A tyrosine sits in a loop at one end of this binding site, beside a nonpolar patch edged with charged side chains. It belongs to the target, a DUF5069 domain-containing protein from Cerasicoccus. Every structure and binding effect described here is computed, not measured.

Target sequence: MKFVPLIPSTACGPLGVKHLPRLWLKVSLHTQDKLRKDYNGIGSGFDRMTLEALDIEQEAFENYITQERPTYIELEAWVNTHYGNKLDPRKIAALNRMIETYQHSAETRAQILDEAGIADDQSLMTASMLNNIDDWSNFHKAFLE

The starting design, a 63-residue minibinder: MIDVKEIAEFFFYLVDYVRSGDIDSQERQEIRIFIFFILLYLMDSDEFSDEEIDILEEKLDEI

Predicted starting complex, target first:
């Protein structure tokens, strides 16, 4: 069975890093071949921005999750243990602002809203909210199949 | 070794390009992500005051 990663990018855990829970979920599912084909494991957008803001190498992150299969809280402990001296509150704040404010292209917004059956009245502009809508549509489609 | 002032000038150049350039939504999206990575690099340099970093962040928010 393949899953939709139903954690929004705006969610954060105790560490205060937005998107990190969604990133953890996507990579965890991907390494077990349980992530729906509609989704990439680590993409070039928010996933990469999150790793760069924490100064974590993609390969190290993937290897840890593949080898240890951590809970989300265990992942945060691993981040604190191995990267805690390098965590920069300024970079985390910049990431969190980017997660909250980034907007998809008008074309991507139109595709998501059309597929969801929602009129584009421009109240739903952020990539984070549009990705939520897309996730919910993908989940509904998968559930009815 | 890398001239941080030149990288900061490139940051502002890219912001101006996005604001005044005739670029499509996808190109704007890609350049905004790239500017975010430049901001992280400038933060790591420790060559800029908190106030200067705030200005850079504000510029990124405008595009």
């Amino acid at each position: 069975m393949k899953f939709v990663p139903l954690i929004p990018s705006t969610a954060c855990g105790p560490l205060g890093v937005k998107h990190l829970p969604r990133l953890w979920l996507k990579v965890s599912l991907h390494t077990q071949d349980k992530l729906r084909k509609d989704y990439n494991g680590i993409g070039s957008g928010f996933d990469r921005m999150t790793l760069e803001a924490l100064d974590i190498e993609q390969e190290a992150f993937e290897n840890y999750i593949t080898q240890e299969r951590p809970t989300y809280i265990e992942l945060e402990a691993w981040v604190n243990t191995h990267y805690g001296n390098k965590l920069d509150p300024r970079k985390i704040a910049a990431l969190n602002r980017m997660i909250e404010t980034y907007q998809h292209s008008a074309e991507t917004r139109a595709q998501i809203l059309d597929e969801a059956g929602i009129a584009d009245d421009q109240s739903l502009m952020t990539a984070s909210m549009l990705n939520n809508i897309d996730d919910w549509s993908n989940f509904h489609k998968a559930f009815l199949e | 070794m890398i001239d941080v002032k030149e990288i900061a000038e490139f940051f502002f150049y890219l912001v101006d390009y996005v604001r005044s350039g005739d670029i499509d939504s996808q190109e704007r999206q890609e350049i905004r992500i790239f500017i975010f990575f430049i901001l992280l690099y400038l933060m790591d340099s420790d060559e800029f005051s908190d106030e200067e970093i705030d200005i850079l962040e504000e510029k990124l928010d405008e595009i």

The binder lays its second helix across the site, from that tyrosine, Y102, past the target's M49 and M98 to R90 and K91. Its third helix reaches the target's R97. Each design mutates the baseline, the best binder so far.

What does S25Y+F36V do? The binder's S25 rests against the target's S105, and F36 against its M49, A94, L95 and M98.

Prediction: The pair is predicted to impair binding severely, and no reliable pose emerges. Valine probably cannot cover the patch as the ring does, though the bulky tyrosine may share the blame.

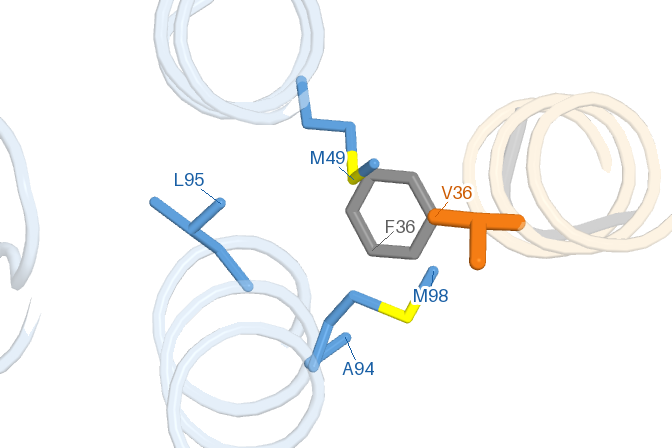
F36V laid onto the earlier pose near the target's M49, A94, L95 and M98, with the old side chain gray, the new one orange and target residues blue. Dashes in these pictures mark polar contacts in a single prediction; the discussion ignores those that don't recur across predictions.

How about L40W+M43F? The binder's L40 touches the target's E52 and K91, while M43 touches R90 and K91, with a backbone hydrogen bond to R90.

Prediction: This design comes out far behind, with its placement uncertain. One or both rings may crowd the interface.

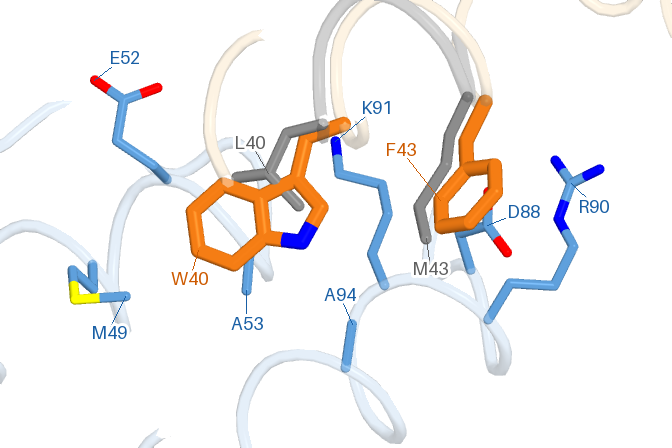
L40W+M43F near the target's E52, R90 and K91.

What happens with Q26N? The binder's glutamine only grazes the target's S105.

Prediction: The score is essentially unchanged. Asparagine makes no lasting contact, but there seems to have been little to lose.

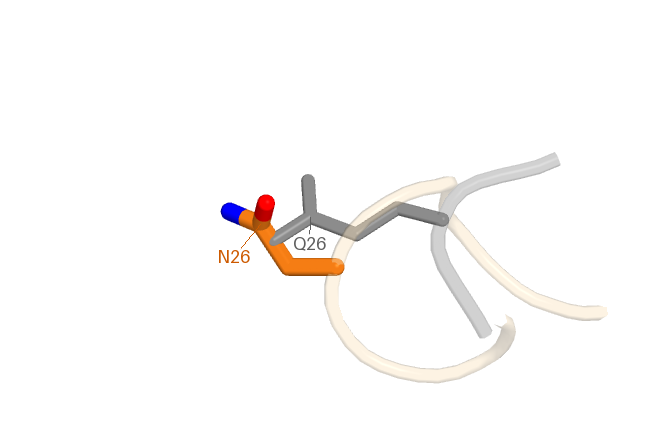
Q26N, with no target residue close enough to draw.

What about I53L, on the third helix? This isoleucine has no regular contact with the target.

Prediction: The mutation is predicted to improve binding and enters the baseline. Leucine meets the target's R90, perhaps because its branch lies farther from the backbone, within reach of the arginine's carbon chain. The binder also gains hydrogen bonds from R32 to the target's T101 and from D50 to R90, the latter involving backbone.

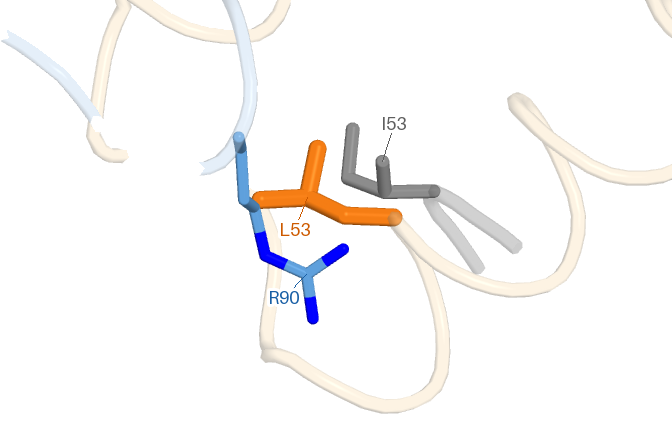
I53L beside the target's R90.

How does R32K fare? The binder's arginine lies against the target's M98 and Y102, besides bonding to T101.

Prediction: Lysine comes out ahead and is kept. It retains only the M98 contact, and the binder's E57 loses a salt bridge to the target's R97, so the contacts do not explain the gain.

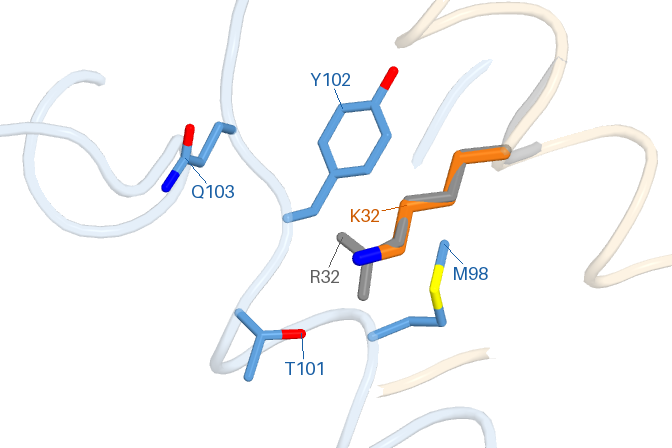
R32K with the target's M98, T101, Y102 and Q103.

Does E58D matter? The binder's E58 makes no persistent contact with the target.

Prediction: It ties with the baseline. Aspartate keeps the charge and likewise stays out of the interface.

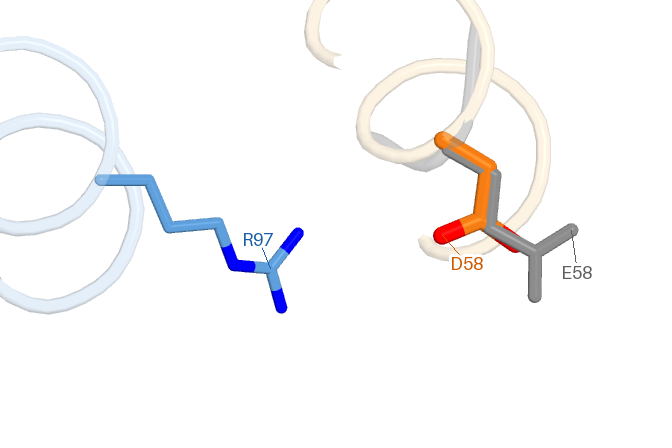
E58D near the target's R97.

What follows from D50Y? The binder's D50 now forms a salt bridge with the target's R90.

Prediction: The design is inferior by the score. Tyrosine has a backbone hydrogen bond to R90 but cannot pair with its charge, the likely cost. Farther off, the binder's S25 loses a hydrogen bond to the backbone of the target's A106.

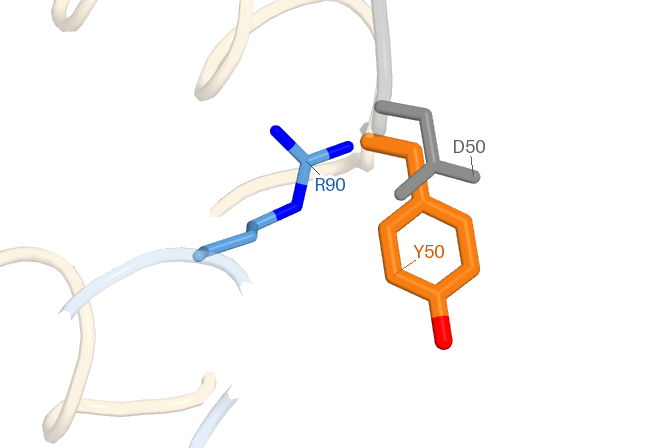
D50Y beside the target's R90.

What about F37M+L40Y? The binder's F37 covers the target's R48, M49 and E52, and L40 sits against E52, A53 and K91.

Prediction: Modelled binding suffers badly, and the pose cannot be trusted. Both designs with a ring at position 40 fall far behind, suggesting limited room there, but neither tests that mutation alone.

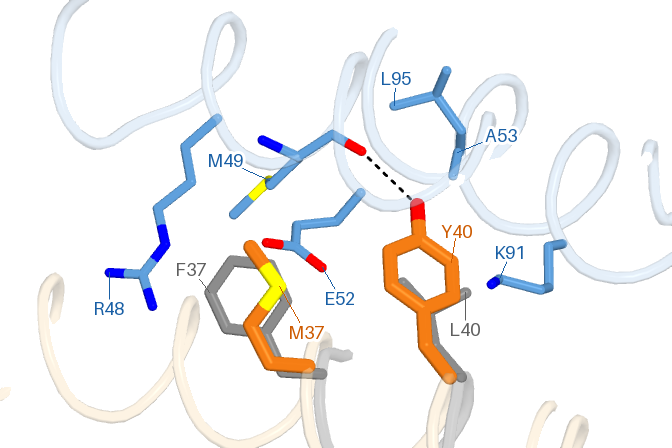
F37M+L40Y among the target's R48, M49, E52, A53 and K91.

What does D61P do? The binder's D61, near its C-terminus, leans on the target's R97 and forms a salt bridge with it.

Prediction: The design comes out level and is not adopted. Proline touches the target's R97 and T101, while contacts around the Y102 loop reshuffle. The salt bridge appears replaceable, and proline's helix-breaking tendency probably matters little so near the end.

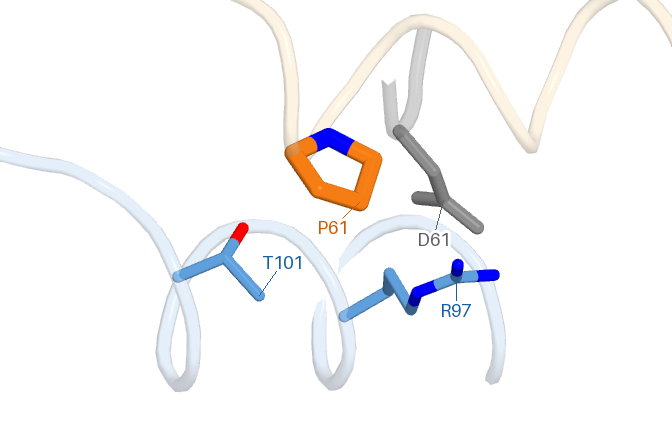
D61P with the target's R97 and T101.

And D61W, replacing the same partner of the target's R97?

Prediction: Tryptophan is superior by the score and joins the baseline. It spreads over the target's A94, R97 and M98. Its broad ring plausibly buries nonpolar surface that neither aspartate nor proline reaches.

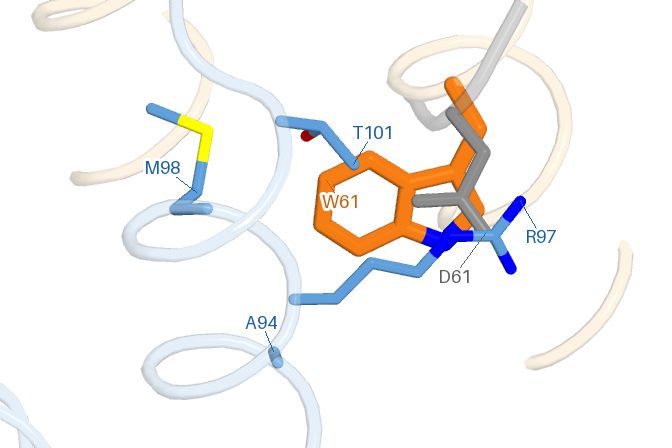
D61W with the target's A94, R97, M98 and T101.

How does K32L+D54Q compare? In this baseline, the binder's K32 touches the target's M98 and Y102, and D54 forms a salt bridge with R90.

Prediction: The pair comes out behind. Leucine keeps only the Y102 contact, glutamine merely brushes R90, and the binder's D50 loses its salt bridge there too. Weaker charge pairing is a reasonable explanation, but the two mutations cannot be separated.

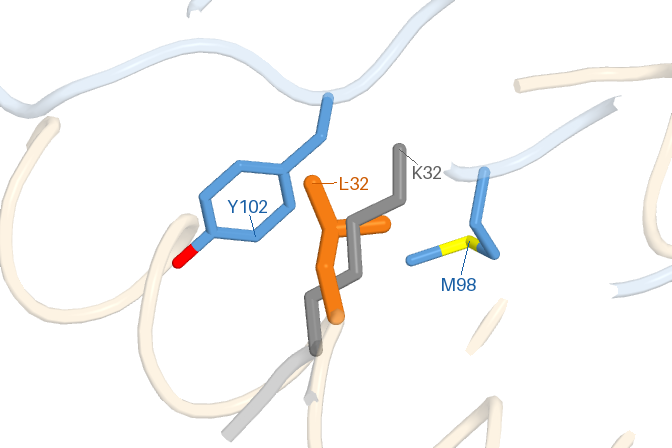
K32L beside the target's M98 and Y102.

What does E58D do with W61 in place? The binder's E58 still has no stable partner on the target.

Prediction: Again the score hardly moves, and aspartate finds no partner either.

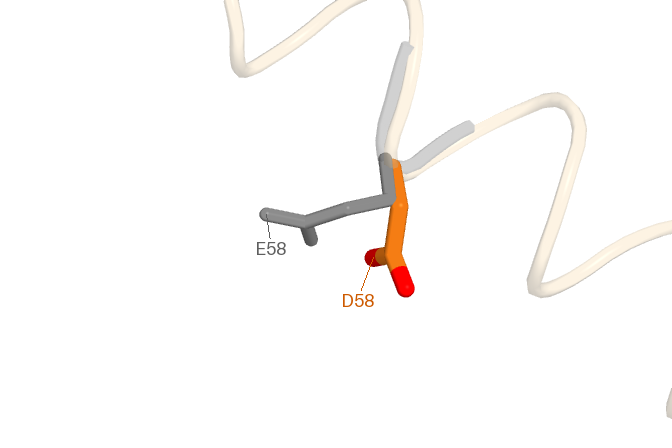
E58D, with no target residue within drawing range.

What about the same substitution next door, E57D? The binder's E57 forms a salt bridge with the target's R90.

Prediction: Here it is predicted to impair binding. The shorter acid pairs with the target's R97 instead. Glutamate's length seems to matter for reaching R90, apparently the more useful partner.

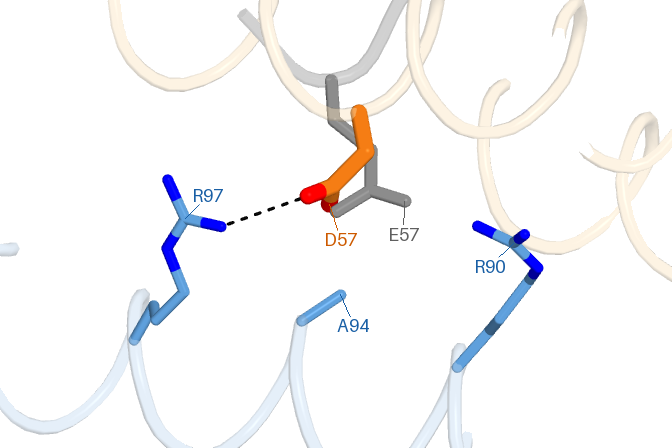
E57D with the target's R90, A94 and R97.

What happens with F37P? The binder's ring still spans the target's R48, M49 and E52.

Prediction: Proline is inferior by the score. Of those contacts, only E52 remains. Lost coverage and strain in the middle of the helix probably both contribute.

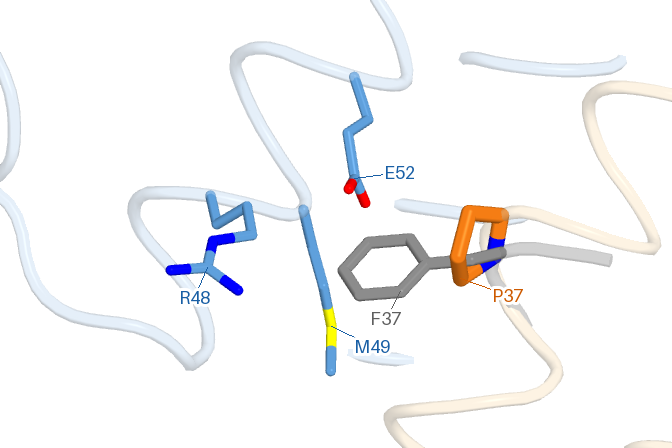
F37P beside the target's R48, M49 and E52.

How about Q29M+L60W? The binder's Q29 lies against the target's Y102 and hydrogen-bonds to it and to the backbone of S105, while L60 just skims M98.

Prediction: This design falls behind. Methionine keeps the Y102 contact without the hydrogen bonds. W60 settles on the target's A94, R97 and M98, but the binder's W61 loses A94 and M98. The lost bonds, competition between the tryptophans, or both could be responsible.

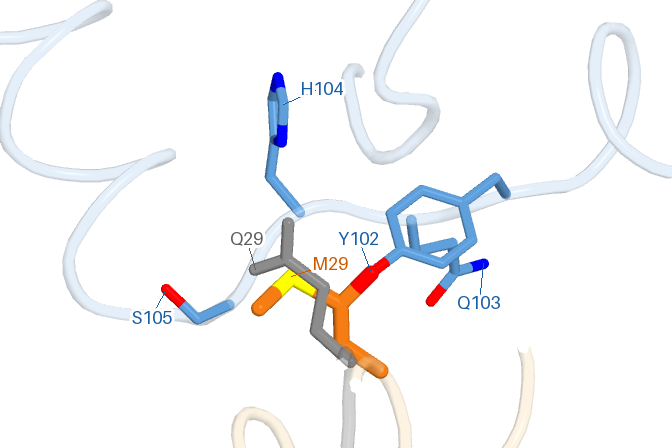
Q29M with the target's Y102, Q103, H104 and S105.

What does I33M+M43I do? The binder's I33 touches the target's M49 and Y102, and M43 touches R90 and K91.

Prediction: The pair is predicted to improve binding and is carried forward. M33 keeps its partners and adds the target's G45, I43 keeps the same contacts, and the binder's Q29 now rests on the target's S105. Methionine's longer reach may help, though neither mutation can claim the credit alone.

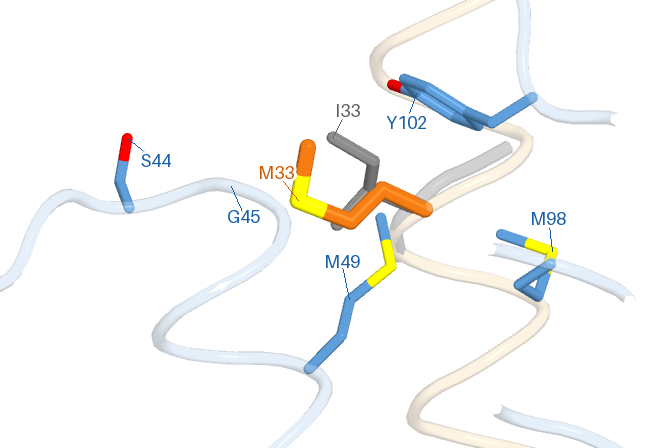
I33M among the target's S44, G45, M49, M98 and Y102.

That design is the best overall. With R32K+I33M+M43I+I53L+D61W, it comes out far ahead of the start, and its interface is modelled with confidence.

Final sequence: MIDVKEIAEFFFYLVDYVRSGDIDSQERQEIKMFIFFILLYLIDSDEFSDEELDILEEKLWEI

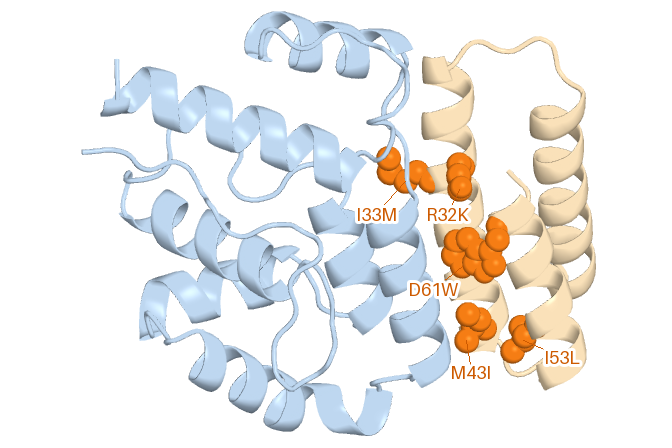
The final complex, with the target pale blue, the binder pale orange and side chains that differ from the start as orange spheres.

So what does this target want? The predictions favor a nonpolar stripe on the binder's second helix: M33, F36 and F37 around the target's M49, then aliphatic L40 and I43 by its K91. On the third helix, they favor tryptophan at 61 over the target's A94, R97 and M98.

Around that core, the favored binder surrounds the target's R90 with L53 and the acids D50, D54 and E57. It offers polar S25 and Q29 to the Y102 loop, and lysine rather than arginine at 32. Binder positions 26 and 58 tolerate the conservative changes tried.

The predictions argue against proline at binder position 37, removing the charge at 50 and shortening E57. On evidence from paired mutations only, they also discourage shrinking F36, putting rings at 40, making 29 nonpolar and adding a second tryptophan beside W61.